Designing a minibinder against a bacterial BrnT family toxin

Target sequence: MWLDLSQSEGFEWDEGNQAKSLEKHGITQLETEESFFNFYIVFPDQRHSQTEKRFGMYGQTQAGKLLFVAFTIRTRRIRIISARPANKKERKTYEETYKKAA

Starting binder sequence: NKKIKKKLKKKLTKEFKALMKPLDKINKAIKKEVKKQEKAIKKAIKETDDDDVKEDLQEALETLYAKGNREFASLNESTITLKRRYRRLSKLLD

Modelled complex:
């Protein structure tokens, strides 16, 4: 899918999940936000969409680390739910799509 | 000086709006083009009965989305950076 995030007023974090992302994966708030500024692949997350529309994204940090980011859009802000490193299959999908968009 | 801060804040807001205007125009242009091409590709998918042609059109749709999202990502950097800078500077003049 396509998703225009340029109208966002910024980022918002779930405080509990921010701490888990840092402790479990070493992924900072800044790195997660950076991943929205490079080429990204975005898709709907239907499993958790009962009350709020949820998205998944593959995006790259400034240092080139590829992340999977779960997020929602709320009150004109990108609300980060969680962030983790992408696995091998997700990286392959990102690289193939990147070549198509080149 | 309170009077000077108020004048600087008004100038800051005016410059921010002026910098955001062309970015908003680029955003609207990207969205319009992506929606136009998306509509055309989806119409072609609907009108085609050949499964191989449908698969090619689905791949074209995915390529369109990837190209659109790449352009939005570049624009995101500019717009969010300007908004963060404006908010930071505006607080200093409060």
């Amino acid at each position: 899918m396509w998703l225009d995030l340029s109208q966002s007023e910024g980022f918002e974090w779930d405080e509990g999940n921010q701490a888990k992302s840092l402790e479990k994966h070493g992924i900072t708030q800044l790195e997660t936000e950076e991943s929205f500024f490079n080429f990204y692949i975005v898709f709907p997350d239907q499993r958790h969409s009962q009350t709020e529309k949820r998205f998944g994204m593959y995006g790259q940090t400034q240092a080139g680390k590829l992340l999977f980011v779960a997020f929602t859009i709320r009150t004109r802000r990108i609300r980060i739910i969680s962030a983790r490193p992408a696995n091998k299959k997700e990286r392959k999908t990102y690289e193939e799509t990147y070549k198509k968009a080149a | 000086n309170k009077k000077i801060k108020k004048k600087l804040k008004k100038k800051l807001t005016k410059e921010f709006k002026a910098l955001m205007k062309p970015l908003d125009k680029i955003n609207k242009a990207i969205k319009k083009e992506v929606k136009k091409q998306e509509k055309a590709i989806k119409k072609a998918i609907k009108e085609t009965d050949d499964d191989d042609v449908k698969e090619d059109l689905q791949e074209a749709l995915e390529t369109l989305y990837a190209k659109g999202n790449r352009e939005f990502a570049s624009l995101n950097e500019s717009t969010i950076t300007l908004k963060r800078r404006y908010r930071r500077l505006s607080k200093l003049l409060d």

Two helices of the 94-residue binder meet the toxin's N-terminal stretch (Met1 to Phe11), a helix and loop spanning Glu33 to Tyr40, and its C-terminal end. All structures and binding outcomes here are computed from models, not measured. Each mutant is built from, and compared with, the incumbent, the best design so far. Mutations are always in the binder.

1. On helix 2, Lys67 rests against target Ala101 and Arg84 forms a salt bridge with target Glu33. In which direction do Lys67Trp and Arg84Met shift affinity? Prediction: Downward; affinity likely drops. Trp67 only grazes Ala101, and Met84 trades the salt bridge for contact with target Gly10. Either mutation could be responsible.

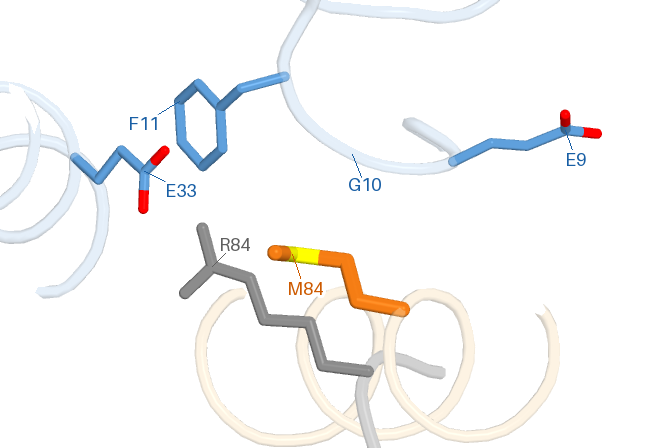
Arg84Met near target Gly10 and Glu33, with the old side chain gray, the new one orange and target residues blue. In every panel, a dashed line is a polar contact in that particular model; the text goes by what most predictions agree on, which may be fewer bonds.

2. Binder Arg70 lies against target Phe39 and hydrogen-bonds to the backbone of target Ala101. Does Arg70Gln raise, lower or preserve binding? Prediction: Roughly preserves it, and the incumbent stays. Gln70 keeps the Phe39 contact without the hydrogen bond, suggesting that the bond and the charge matter little.

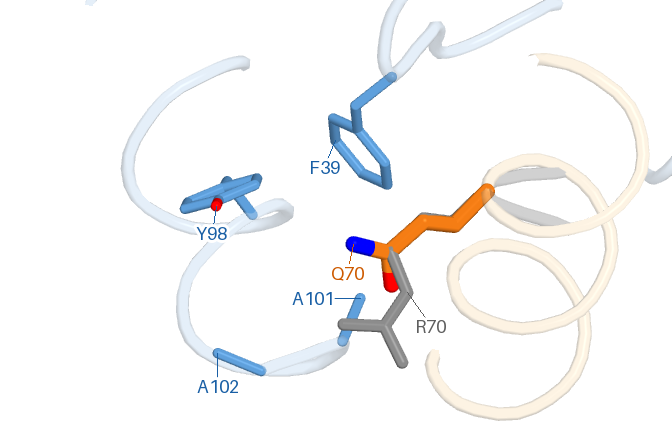
Arg70Gln beside target Phe39 and Ala101.

3. Ala66 sits against target Phe39 and Ala101, and Ala73 against target Asn38 and Tyr40. What's the binding verdict on Ala66Arg with Ala73Val? Prediction: Unfavorable; much weaker binding. The mutant has no reliable modelled placement. One or both sites probably lack room for a larger side chain.

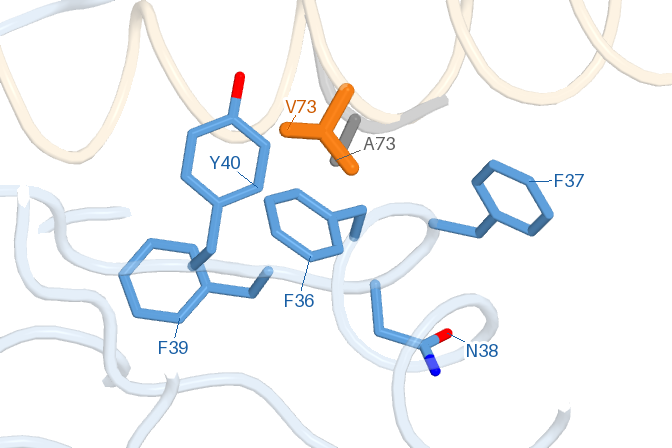
Ala73Val overlaid on the incumbent's pose, near target Phe37, Asn38 and Tyr40.

4. Glu59 pairs with target Lys100. Asn76 contacts target Leu5, Ser6 and Phe37 and hydrogen-bonds to the backbone at Ser6 and Phe36. Which way do Glu59Asp and Asn76Asp move affinity? Prediction: Downward; affinity likely drops sharply. No dependable complex emerges. Asp59 retains its charge, whereas Asp76 adds one and cannot donate side-chain hydrogen bonds, making it the likelier cause.

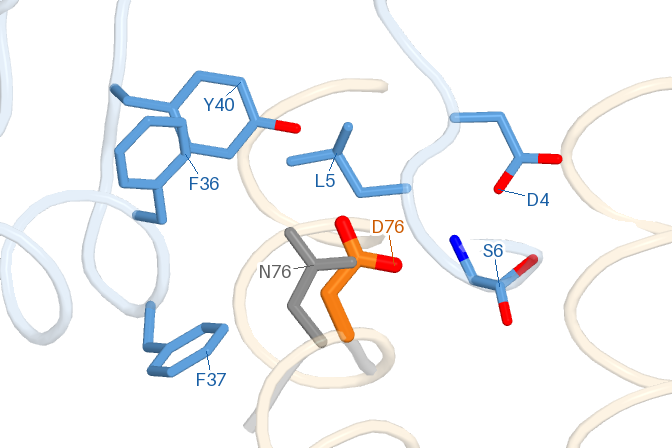
Asn76Asp among target Leu5, Ser6, Phe36 and Phe37.

5. Binder Tyr65 lies against target Met1 and Trp2. Does Tyr65Lys raise, lower or preserve binding? Prediction: Lowers it greatly. The binder's position becomes uncertain, plausibly because a charged lysine covers these nonpolar side chains poorly.

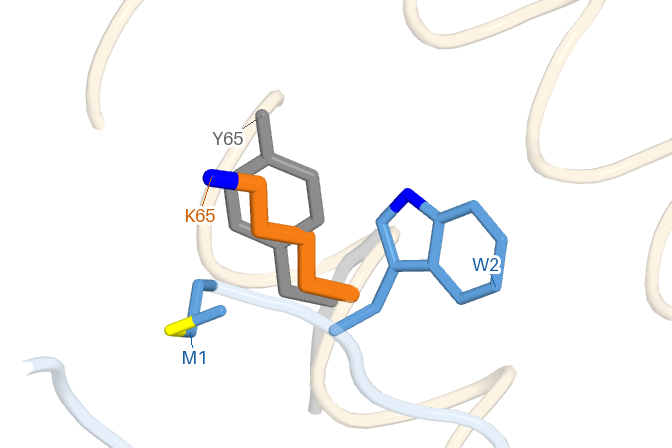
Tyr65Lys overlaid on the incumbent's pose, beside target Met1 and Trp2.

6. Gly68, in helix 2, has no consistent contact with the target. What's the verdict on Gly68Ala? Prediction: Favorable; stronger binding, and this mutant becomes the incumbent. Ala68 merely brushes target Trp2, so the gain may come from alanine's greater tendency to form a helix.

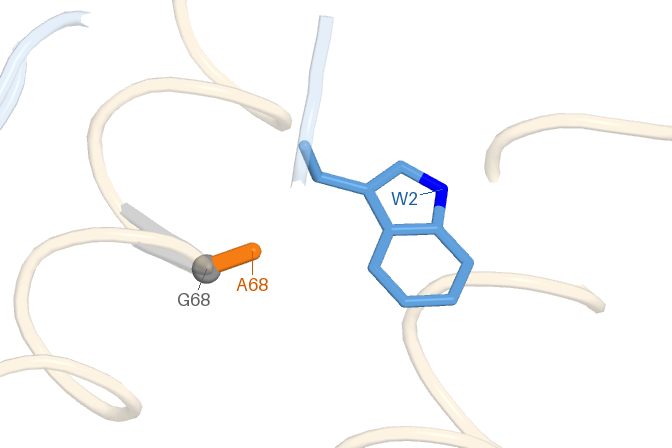
Gly68Ala near target Trp2.

7. Binder Ala66 nestles against target Phe39 and Ala101. In which direction does Ala66Glu shift affinity? Prediction: Downward; affinity likely falls steeply. Glu66 touches target Phe39 and Thr97. Binder Arg70 moves its hydrogen bond from target Ala101 to Tyr98, and binder Glu38 loses its bond to target Trp2. A larger, charged residue seems to disturb this close fit.

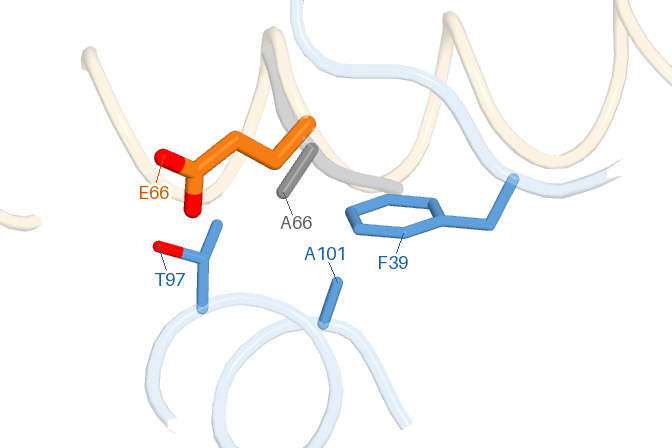
Ala66Glu with target Phe39, Thr97 and Ala101.

8. Val34 on helix 1 and Tyr65 on helix 2 both touch target Trp2, and Tyr65 also meets target Met1. Do Val34Pro and Tyr65Trp raise, lower or preserve binding? Prediction: Lower it greatly. The model finds no trustworthy arrangement. Proline may distort helix 1 and tryptophan may crowd the site, but their effects cannot be separated.

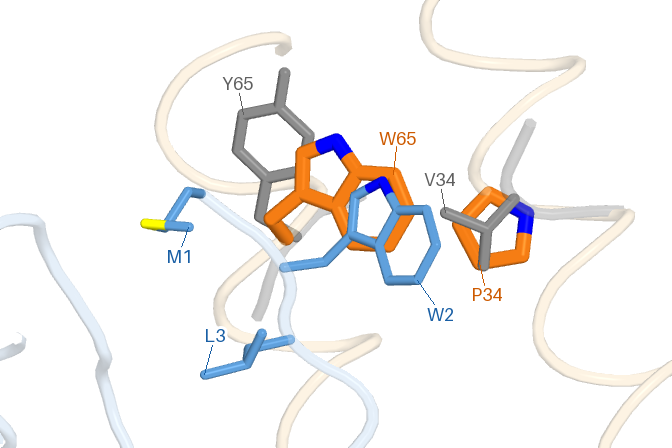
Val34Pro and Tyr65Trp overlaid on the incumbent's pose, around target Met1, Trp2 and Leu3.

9. Leu75 and Thr79 both contact target Ser6, with Thr79 hydrogen-bonding to its backbone. What's the verdict on Leu75Arg with Thr79Ser? Prediction: Unfavorable; weaker binding. Arg75 hardly reaches Ser6, Ser79 touches it without the bond, and binder Asn27 loses a hydrogen bond to target Asp4. A looser fit along this loop may be the cause.

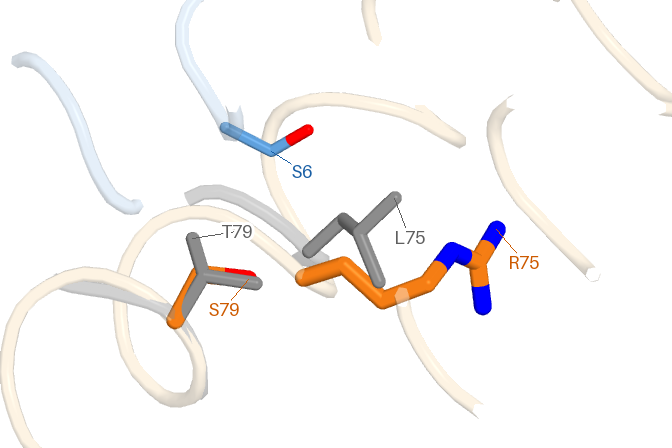
Leu75Arg and Thr79Ser beside target Ser6.

10. Tyr65 covers target Met1 and Trp2, while Arg70 meets target Phe39 and bonds to the Ala101 backbone. Which way do Tyr65Ile and Arg70Leu move affinity? Prediction: Upward; affinity likely rises, and both mutations join the incumbent. Ile65 keeps the same partners, Leu70 rests on Phe39 and Ala101, and binder Asn76 gains a hydrogen bond to the backbone of target Leu5. Aliphatic side chains plausibly suit both nonpolar patches, though neither mutation can be credited alone.

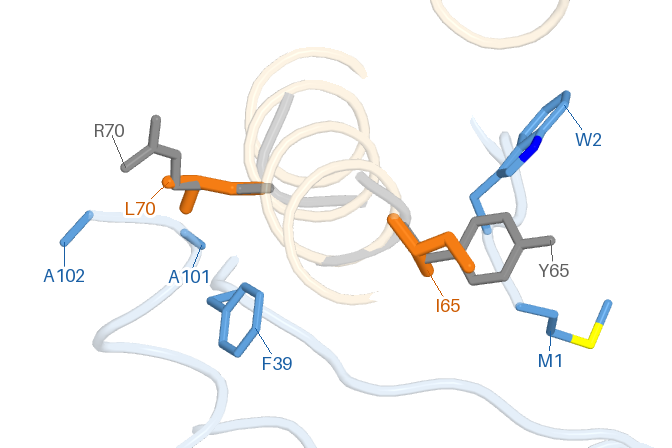
Tyr65Ile and Arg70Leu with target Met1, Trp2, Phe39 and Ala101.

11. Lys83 bonds to the target backbone from Ser6 to Ser8 and pairs with target Glu9, while Arg84 pairs with target Glu33. Do Lys83Arg and Arg84Met raise, lower or preserve binding? Prediction: Roughly preserve it, so neither is kept. Both salt bridges disappear, but Arg83 hydrogen-bonds to target Ser6 and Gln7, and Met84 touches target Gly10. Gains and losses may cancel, and the Glu33 bridge appears dispensable here.

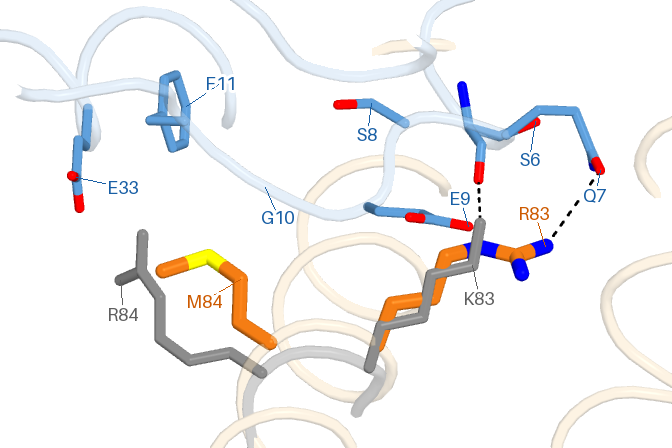
Lys83Arg and Arg84Met near target Ser6, Gln7, Glu9, Gly10 and Glu33.

12. Glu59 forms a salt bridge with target Lys100, and Thr79 touches target Ser6 and bonds to its backbone. What's the verdict on Glu59Asp with Thr79Ala? Prediction: Favorable; stronger binding, and this is the new incumbent. Asp59 keeps the bridge, and Ala79 touches Ser6 without the bond. These contacts do not explain the gain, although alanine may steady the helix. Tolerance of Asp59 here further implicates Asn76Asp in mutant 4.

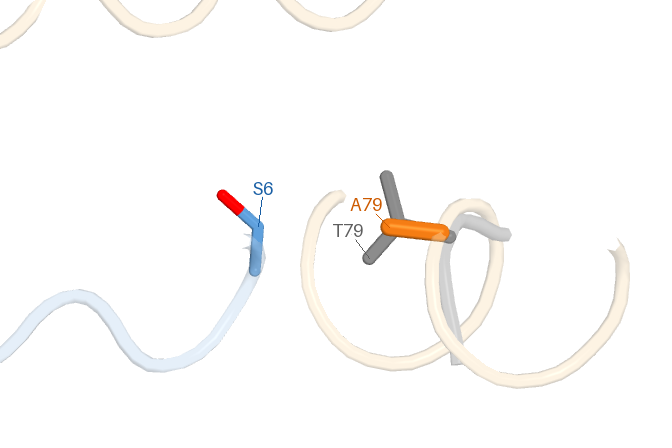
Thr79Ala beside target Ser6.

13. Binder Asp59 now pairs with target Lys100. In which direction does Asp59Trp shift affinity? Prediction: Downward; affinity likely drops sharply. Trp59 lies against the lysine but cannot form a salt bridge, which suggests that this position needs a negative charge.

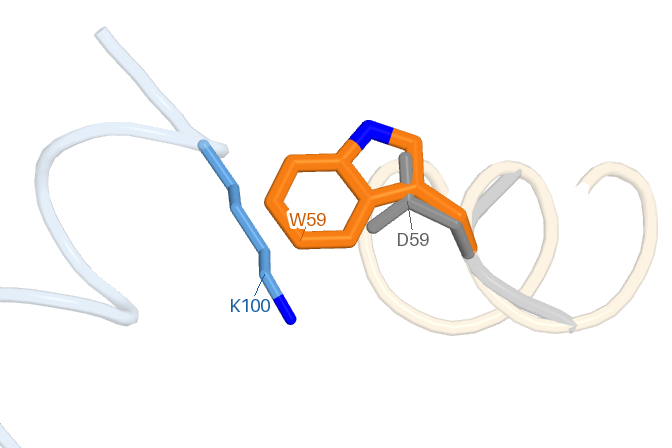
Asp59Trp beside target Lys100.

14. Asp24, on helix 1, only skims target Gln7. Does Asp24Asn raise, lower or preserve binding? Prediction: Lowers it greatly. Asn24 skims Gln7 just as lightly. Elsewhere, binder Phe72 loses contact with target Leu3 and binder Asn76 gains contact with target Ser6. These small shifts leave so large a drop unexplained.

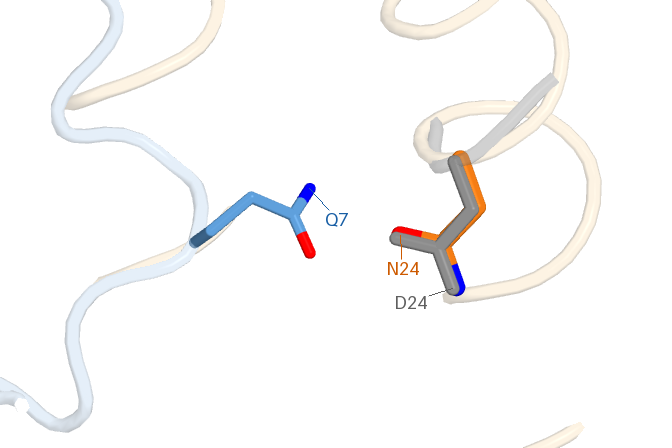
Asp24Asn near target Gln7.

15. Phe72 lies across target Trp2, Leu3 and Asp4, and Ile80 meets target Gly10, Phe11 and Phe37. What's the verdict on Phe72His with Ile80Val? Prediction: Unfavorable; much weaker binding. No convincing bound position is found. Histidine is more polar and valine shorter, so either may weaken the nonpolar packing.

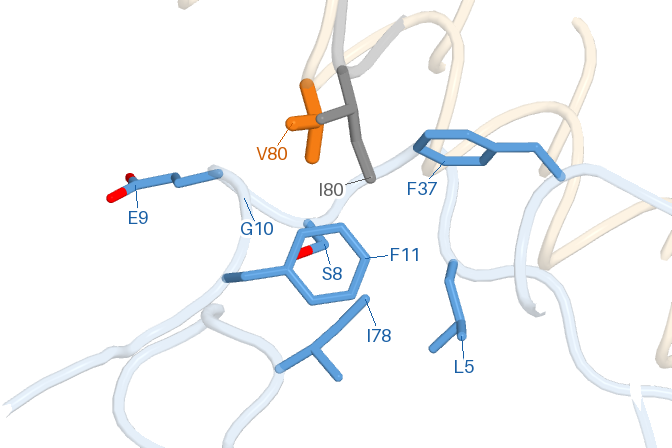
Ile80Val overlaid on the incumbent's pose, near target Gly10, Phe11 and Phe37.

16. Lys31, on helix 1, lies against target Trp2 and forms a salt bridge with target Asp4. Which way does Lys31Arg move affinity? Prediction: Downward; affinity likely falls steeply. Arg31 still touches Asp4 but loses the bridge and the Trp2 contact, and binder Ala73 parts from target Phe37. The charge is unchanged, so lysine's shape probably matters.

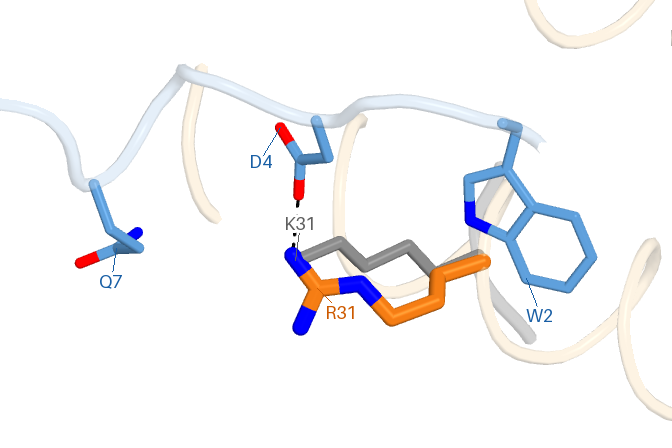
Lys31Arg with target Trp2 and Asp4.

The best design overall is mutant 12, which carries Glu59Asp, Tyr65Ile, Gly68Ala, Arg70Leu and Thr79Ala. It is predicted to bind far better than the starting design, with a confidently modelled interface.

Final binder sequence: NKKIKKKLKKKLTKEFKALMKPLDKINKAIKKEVKKQEKAIKKAIKETDDDDVKEDLQDALETLIAKANLEFASLNESAITLKRRYRRLSKLLD

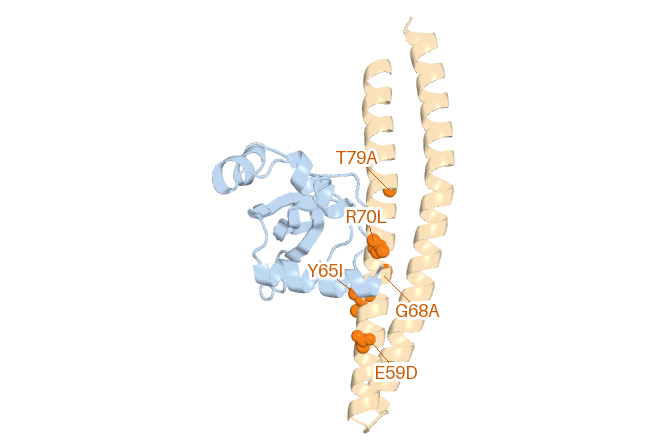
The final complex, with the target pale blue, the binder pale orange and side chains that differ from the start shown as orange spheres.

The predictions favor a binder that surrounds target Trp2 with Val34, Ile65, Phe72 and the long side chain of Lys31, which also pairs with target Asp4. Along helix 2 they favor nonpolar residues such as Leu70 against target Phe39 and Ile80 against target Phe11 and Phe37, with small alanines at 66, 68 and probably 73 and 79. Binder Asn69 and Asn76 supply hydrogen bonds to the target's N-terminal backbone, and an acid at binder position 59 meets target Lys100. The hydrogen bonds from binder positions 70 and 79 appear expendable.

The predictions argue against lysine at binder position 65, larger charged residues at 66, tryptophan at 59 and probably aspartate at 76. Even conservative swaps deserve caution, since Lys31Arg and Asp24Asn are each predicted to weaken binding greatly.